# Recognizing a strand edge and its neighbouring helix in a KEOPS subunit

An exposed β-strand poses two chemical problems at once. Its backbone needs hydrogen-bond partners in the right register, while its charged and nonpolar side chains need different kinds of neighbours. In this KEOPS complex subunit from an unclassified Candidatus Bathyarchaeota archaeon, such a strand lay beside a helix rich in leucine and isoleucine, and a 91-residue minibinder had to fit both.

Target sequence: MSLLHEAELRIRFEDRLKAEAILKALEPDNKTAPEGLTVEGYVSDSTLVVRVRTSLGVGTLLNTLDDLIICLSTADRCISDAVQSRSDSS

Starting binder: EREREFSYPVKSLEEFEEYLTLAVRLFRKAMLNGIKALEIRFFSFGVYLDFEDGDPYLTVTDKEAKNNPDFRELPKQYEEKLEEIAEEAKQ

A model of the two together, with the target as the first chain:
Amino acid sequence: MSLLHEAELRIRFEDRLKAEAILKALEPDNKTAPEGLTVEGYVSDSTLVVRVRTSLGVGTLLNTLDDLIICLSTADRCISDAVQSRSDSS
Amino acid sequence: EREREFSYPVKSLEEFEEYLTLAVRLFRKAMLNGIKALEIRFFSFGVYLDFEDGDPYLTVTDKEAKNNPDFRELPKQYEEKLEEIAEEAKQ
Repeated sequence: MSLLHEAELRIRFEDRLKAEAILKALEPDNKTAPEGLTVEGYVSDSTLVVRVRTSLGVGTLLNTLDDLIICLSTADRCISDAVQSRSDSS
Repeated sequence: EREREFSYPVKSLEEFEEYLTLAVRLFRKAMLNGIKALEIRFFSFGVYLDFEDGDPYLTVTDKEAKNNPDFRELPKQYEEKLEEIAEEAKQ
């Protein structure tokens, strides 16, 4: 029995540029997903949407979401610093 | 999409509680890391966690939950935990 587990994360940022930068920061991790696990993301306006689908069991879904939160937090901090520095260049 | 994920076989209360526990863990982790707003939808169990400015909201839309008291009552405990986390973050 191969149940499909599906979850979606949606995160609104201040602007589209930040949302897109965070999406790019996640792409390497998304591309290394094992067979049976799909992690796909996109940006709509200033909202990042990440969809996770797996037939590997609920445990895999849960671990993937936990890792995504950590990665999002790290990327958010790093990208916020970079955007702020660019705005301060004079 | 809209409702196809809610036709899955009868779910165990244990698996349902695992998702509720994860929702609480994800909320705490997000708050500790400065993530102010996030929406998580677990289509497989009809569990949604949504928060704005650190104010959490937990929704259960699974049809089995509407007809089974245990599935209906269990989320209330987790809503209380979410509120406690939100209150602590304001301190």

All structures and binding outcomes described here were computed predictions, and none was measured in an experiment.

In the starting model, the binder's first strand and the following loop paired with the backbone of target Glu6, Glu8 and Arg10. The binder's first helix lay along target Val58, Leu62, Leu65, Ile69 and Ser73. Each variant carried mutations in the binder and was compared with its parent, the best design up to that point.

## The paired strand and its flanking loops

Phe43Asn replaced a loop residue that hydrogen-bonded to the backbone of target Glu6 and lay against Glu6, Ala7 and Glu8. The variant was inferior by the score. Asn43 kept the backbone bond but lost the packing, and new contacts with target Arg10 and Arg12 did not compensate. The broad phenyl ring probably covered this stretch better than a small amide could.

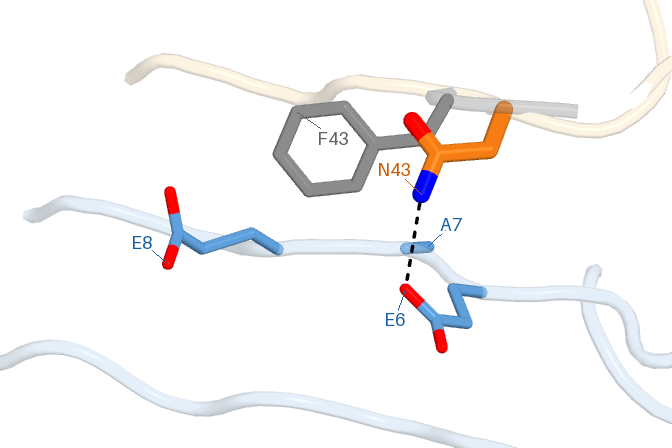
Phe43Asn beside target Glu6, Ala7 and Glu8, with the old side chain gray, the new one orange and target residues blue. In every panel, a dashed line is a polar contact in that particular model; a bond that most other predictions lack is treated as absent in the text.

Glu18Gly/Phe43Asp changed the same ring, along with a helix residue that only grazed target Val58. By the model, this variant was less likely to bind. Asp43 lost the packing and backbone bond and brought negative charge near target Glu6, while binder Arg41 lost its salt bridge to target Glu8. Repulsion plausibly contributed, although glycine may also have loosened the helix.

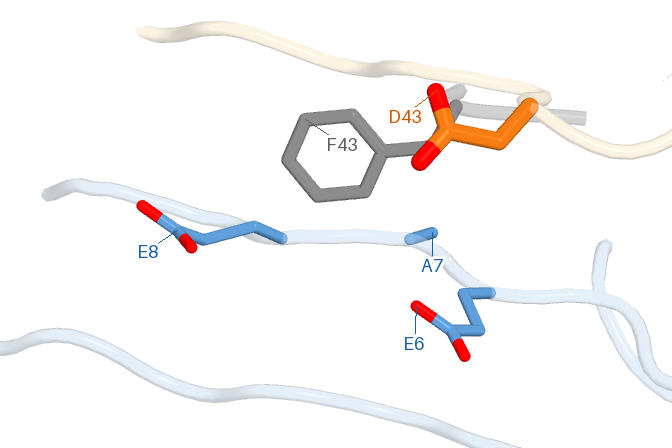
Phe43Asp with target Glu6, Ala7 and Glu8.

Leu38Phe/Ser44Gly altered a strand residue resting on target Ile11 and a loop residue bonded to the backbone of target Glu6. The pair was predicted to be harmful. Phe38 still met Ile11, but Gly44 hardly reached Glu6. Either the lost hydrogen bond or the bulkier ring could have been responsible.

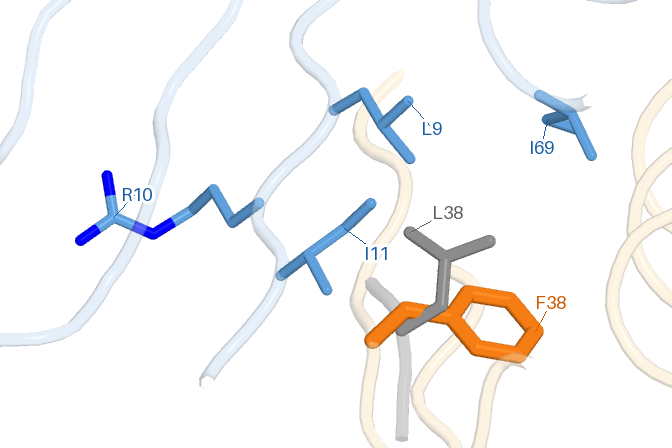
Leu38Phe among target Leu9, Arg10, Ile11 and Ile69.

In Ala37Asn/Tyr57Asp, the loop alanine had brushed target Ile11, and the tyrosine, in the third strand, had no lasting target contact. This variant proved superior by the score and became the parent. Asn37 remained marginal and Asp57 stayed clear of the target, though binder Phe6 now touched target Glu6. These contacts did little to explain the gain.

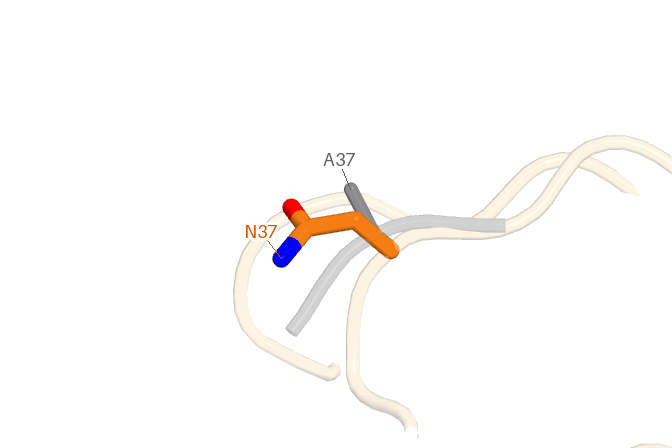
Ala37Asn, with no target residue near enough to draw.

Ser44Asn exchanged a residue that, in this parent, hydrogen-bonded to the backbone of target Leu4 and Glu6. The mutation was predicted to be helpful and was carried forward. Asn44 kept both partners, and binder Glu39 gained a salt bridge to target Arg10. An amide offers a donor and an acceptor with more reach than a hydroxyl, so it may have fitted the exposed backbone better.

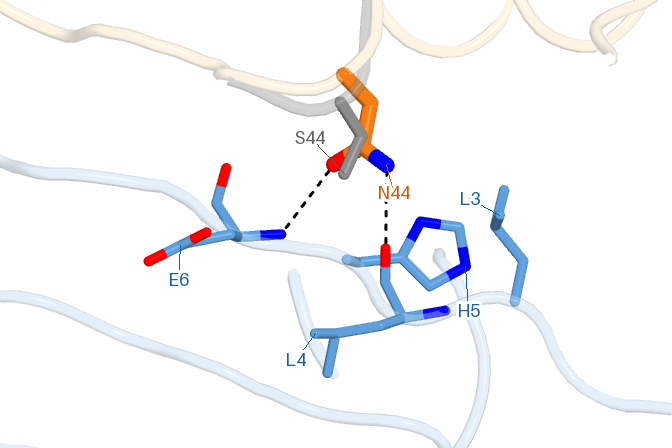
Ser44Asn beside target Leu3, Leu4, His5 and Glu6.

## Side chains of the binder's sheet

Ile40Leu rearranged a strand side chain that sat against target Leu9. It was predicted to be harmless, with no clear advantage, so the parent stayed. Leu40 made the same contact, suggesting that the branching pattern mattered little here.

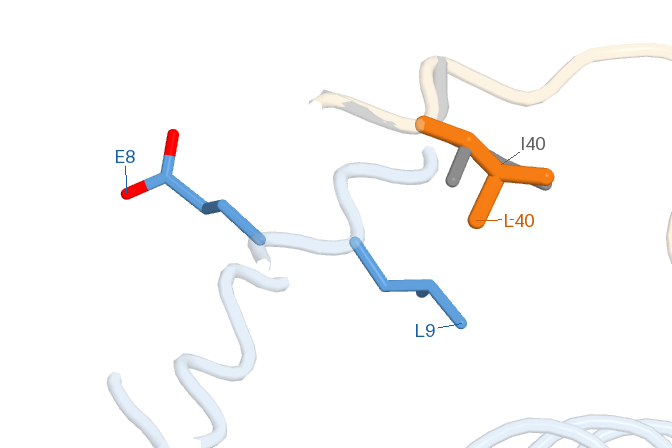
Ile40Leu with target Glu8 and Leu9.

Glu5Leu/Phe6Met/Glu39Gln/Ile40Ser combined two loop positions lacking steady target contacts with two in the strand. Glu39 had met target Arg10 through a backbone bond, packing and a salt bridge, and Ile40 had touched Leu9. The variant was about level with the parent by the score and was not adopted. Gln39 retained only the backbone bond, and Ser40 just skimmed target Glu8 and Leu9. Neither the salt bridge nor bulk at position 40 seemed essential, although the loop mutations could have masked a cost.

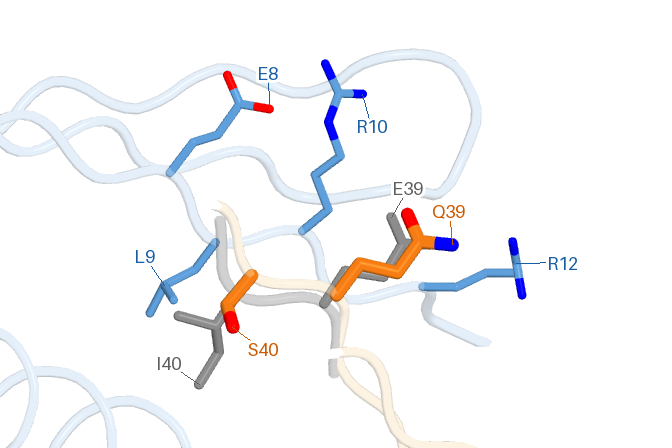
Glu39Gln and Ile40Ser facing target Glu8, Leu9, Arg10 and Arg12.

Asn37Leu made a loop residue at the fringe of target Ile11 nonpolar. The model judged the result less likely to bind. Leu37 packed on target Leu9, and binder Ile35 and Lys36 gained contacts, but binder Leu38 lost its hold on target Ile11. The leucine apparently reorganized the loop at the expense of existing packing.

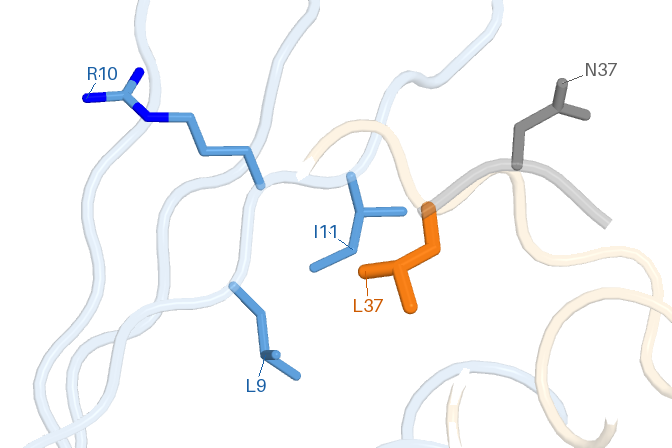
Asn37Leu near target Leu9, Arg10 and Ile11.

Neither residue replaced in Arg2Asn/Val47Arg had made a steady target contact. The variant was far inferior by the score. The new residues also stayed off the target, and the bridge from binder Glu39 to target Arg10 disappeared, which hardly explained so large a drop. Arginine in place of valine may have disturbed the binder's second strand.

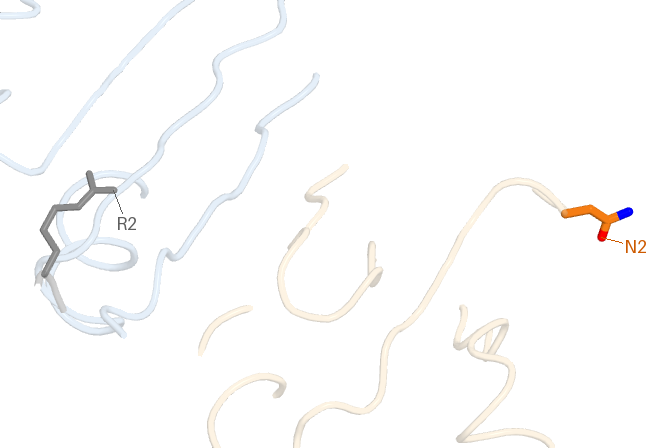
Arg2Asn, with the parent overlaid on the variant's pose and no target residue near enough to draw.

Ala30Ser/Leu38Ile/Arg41Gly/Phe42Ile reached across the interface. Ala30 had touched target Ile69, Leu38 had met Leu9 and Ile11, Arg41 had paired with Glu8 by backbone and salt bridge, and Phe42 had contacted Ala7, Leu61 and Leu65. The set was predicted to be very harmful. Ser30 loosened from Ile69, Ile38 lost Leu9, Gly41 kept only the backbone bond, and Ile42 made just glancing contacts. The combined loss of packing and charge pairing was the likely cause.

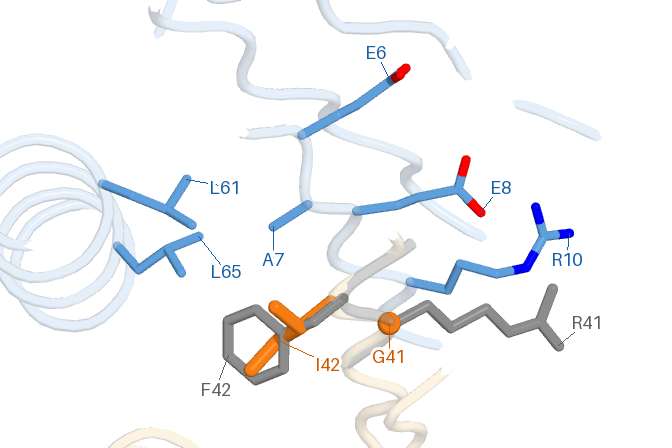
Arg41Gly and Phe42Ile with target Glu6, Ala7, Glu8, Arg10, Leu61 and Leu65.

Phe6Leu/Glu39Leu/Ile40Lys/Asn44Ser changed a loop residue without steady contact, the partners of target Arg10 and Leu9, and the amide bonded to target Leu4 and Glu6. By the model, binding became much less likely. No reliable pose emerged, so new contacts could not be read. Lysine facing nonpolar Leu9 was one plausible liability, since burying a charge costs more than burying a serine.

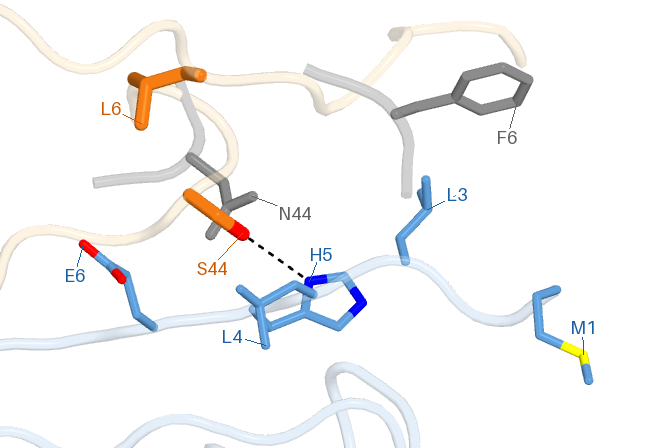
Asn44Ser and Phe6Leu near target Leu3, Leu4, His5 and Glu6.

## Where the helix and strand meet the target

In Glu18Phe/Arg25Asn/Phe42Tyr/Asn44His, the two helix residues had grazed target Val58 and packed on Leu62, respectively. Phe42 had spanned target Ala7, Leu61 and Leu65, and Asn44 had bonded to the target backbone. The variant came out far inferior by the score. Phe18 gained packing on Val58, but Asn25 left Leu62, Tyr42 lost Leu61, and His44 lost both hydrogen bonds. Those losses presumably outweighed the added aromatic contact.

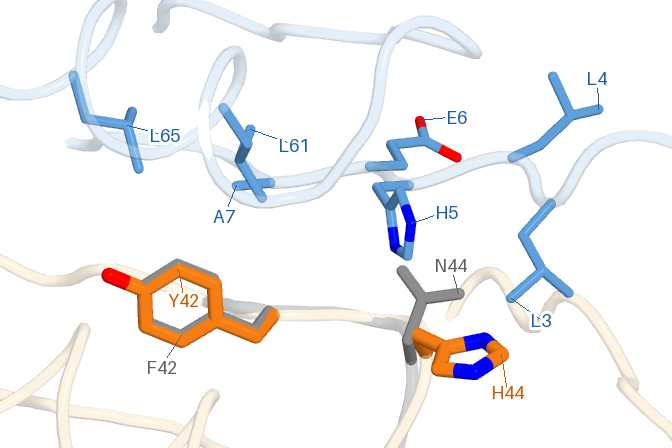
Phe42Tyr and Asn44His with target Leu4, Glu6, Ala7, Leu61 and Leu65.

Arg4Glu/Tyr19Arg replaced a loop residue with no stable target contact and a helix tyrosine hydrogen-bonded to target His5. A strongly harmful effect was predicted. Neither new residue engaged the target, binder Phe42 lost target Ala7, and binder Arg2 approached the like charges of target Arg51 and Arg53. Binder Asn44 picked up a bond to His5, but this probably could not replace the tyrosine.

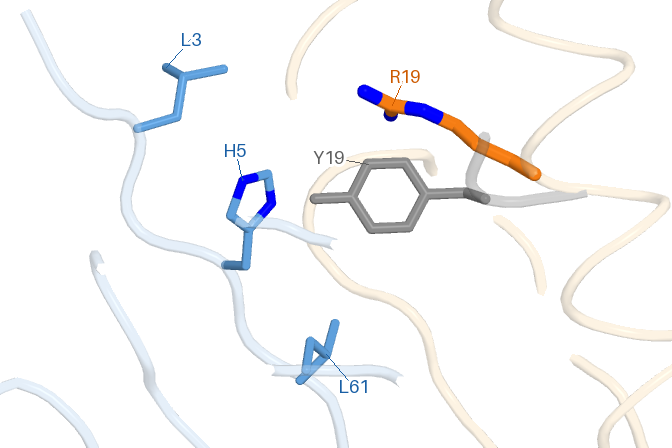
Tyr19Arg near target Leu3, His5 and Leu61.

Glu3Met/Glu18Tyr/Asn37Tyr/Glu39Arg altered three residues with little or no target contact, plus the strand partner of target Arg10. This variant was much less likely to bind, by the model. It adopted a different pose, with Tyr37 bonded to the backbone of Arg10 and Arg39 to that of Glu8. The strand had slipped by two residues, perhaps because an arginine at position 39 would otherwise have faced Arg10.

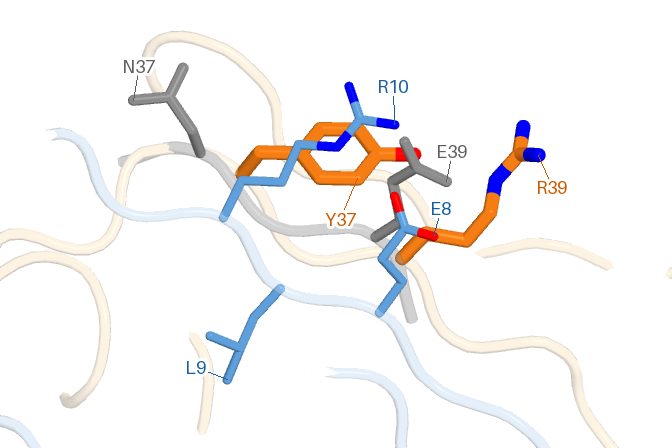
Glu39Arg and Asn37Tyr with target Glu8, Leu9 and Arg10, the parent overlaid on the variant's pose.

Glu3Leu/Ile40Glu/Phe42Ile/Phe43Ser changed a noncontacting loop residue, the partner of target Leu9, and both rings that met target Ala7. The score placed it far below the parent. The model found no dependable pose. Removing both rings while setting a carboxylate opposite Leu9 probably left too little nonpolar surface to seat the strand.

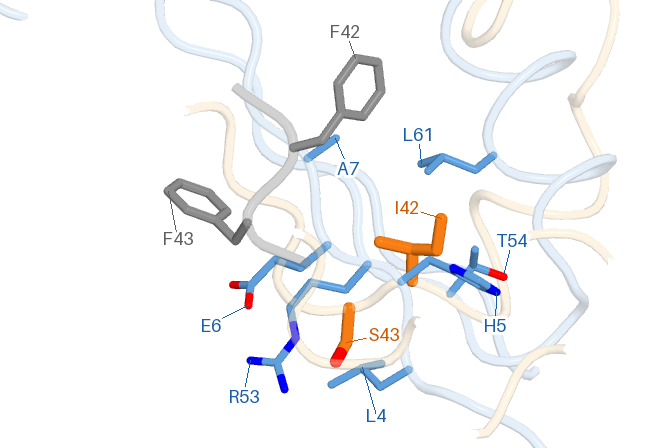
Phe43Ser and Phe42Ile near target Glu6, Ala7 and Leu61, the variant overlaid on the parent's pose.

Phe43Gly removed only the side chain covering target Glu6, Ala7 and Glu8. It was predicted to be harmful. Gly43 scarcely met Glu6, and the backbone bond vanished too. Together with the asparagine variant, this suggested that the ring's packing mattered in its own right.

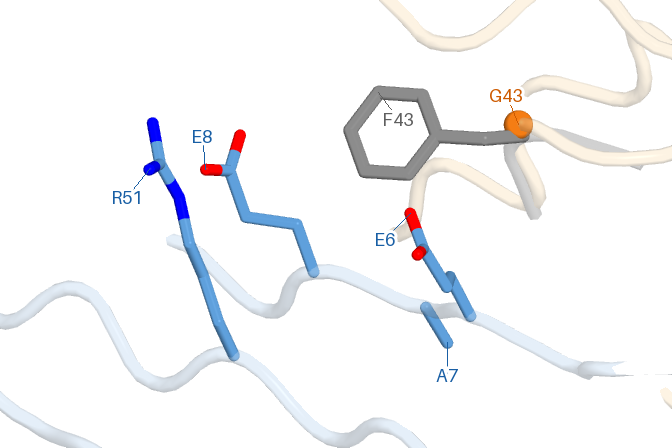
Phe43Gly with target Glu6, Ala7, Glu8 and Arg51.

Glu3Lys/Tyr19Phe/Lys29Tyr/Ile40Phe changed the noncontacting Glu3, the tyrosine bonded to target His5, a helix lysine lying on target Asp66 and Ile69, and the partner of Leu9. The result was inferior by the score. The pose shifted, Tyr29 reached target Leu72, Ser73 and Asp76, and Phe40 added Leu65. However, Phe19 lost the His5 bond, binder Leu26 left target Leu65, and binder Asn33 left target Ser73. The new rings may have displaced the helix from a better seat.

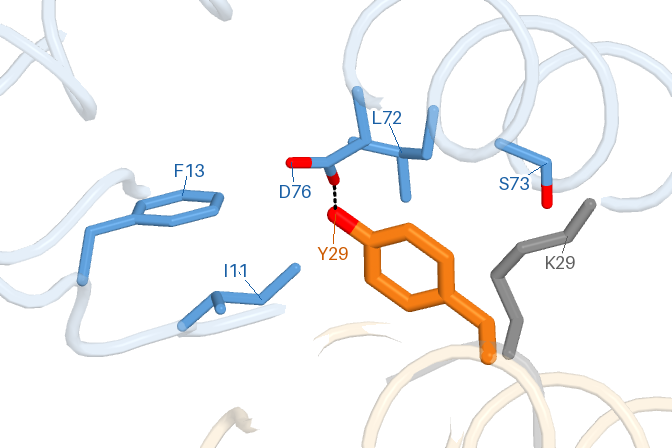
Lys29Tyr near target Leu72, Ser73 and Asp76, the parent overlaid on the variant's pose.

## The amino terminus and the binder's strands

Glu1Ser/Arg2Asn/Glu3Phe/Arg4Pro replaced four charged terminal residues, none in steady contact with the target. The model found this variant more likely to bind, and it became the parent. The new residues made no steady contacts either, and the salt bridge from binder Glu39 to target Arg10 was lost, so the contacts did not explain the gain. Removing arginines that had sometimes strayed near target Arg51 may have helped.

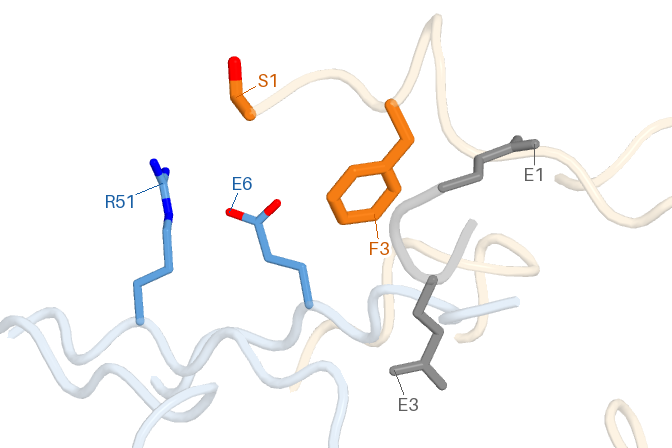
Glu3Phe and Glu1Ser with target Glu6 and Arg51, the parent overlaid on the variant's pose.

Ile40Leu/Pro56Val changed the partner of target Leu9 and a third-strand proline with no steady target contact. The pair was predicted to be harmful. Leu40 kept Leu9, but binder Ile35 moved from target Ser73 to Ile11, and binder Phe6 lost target Leu4. Because Ile40Leu alone had been neutral in an earlier parent, suspicion fell on the loss of proline's backbone constraint.

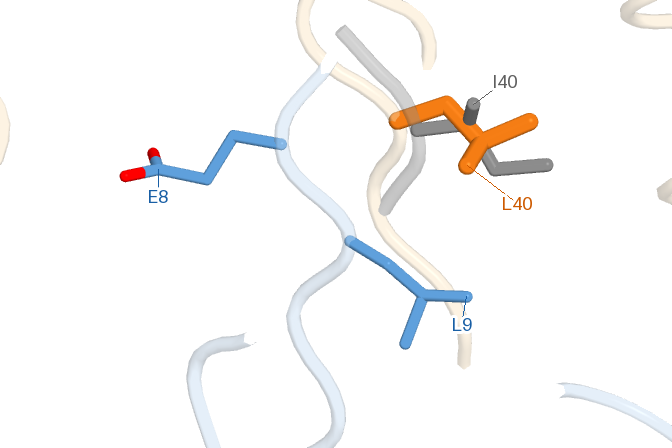
Ile40Leu beside target Glu8 and Leu9.

## The interface as a whole

The best design carried Glu1Ser/Arg2Asn/Glu3Phe/Arg4Pro/Ala37Asn/Ser44Asn/Tyr57Asp. It was far superior to the start by the score, and its interface was modelled with confidence.

Final binder: SNFPEFSYPVKSLEEFEEYLTLAVRLFRKAMLNGIKNLEIRFFNFGVYLDFEDGDPDLTVTDKEAKNNPDFRELPKQYEEKLEEIAEEAKQ

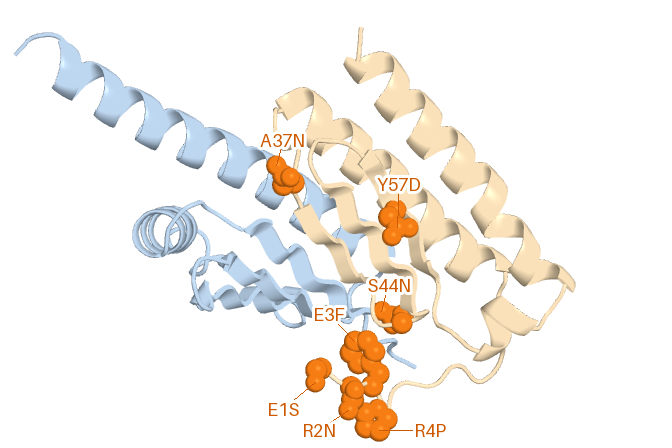
The final complex, with the target pale blue, the binder pale orange and side chains that differ from the start as orange spheres.

The predictions favored a strand held in register by backbone bonds from binder positions 39, 41 and 43 to target Arg10, Glu8 and Glu6. Single mutations gave the clearest support to phenylalanine at 43, asparagine at 44 against the target backbone, and asparagine over leucine at 37. Position 40 accepted either isoleucine or leucine, and the salt bridge from Glu39 appeared dispensable.

Combined mutations suggested, less directly, keeping binder Phe42 between the target's strand and helix, Leu38 against target Leu9 and Ile11, Arg41 opposite Glu8, and Tyr19 bonded to His5. Along the target helix, the preferred design placed nonpolar Leu22, Leu26, Ala30 and Ile35 on the patch from Val58 to Ile69, with Lys29 pairing with Asp66 and Asn33 meeting Ser73.

The predictions disfavored small side chains at 43 and variants that put a charge opposite target Leu9, an acid beside Glu6 or an arginine opposite Arg10. They also disfavored added bulk that won new contacts while displacing established ones.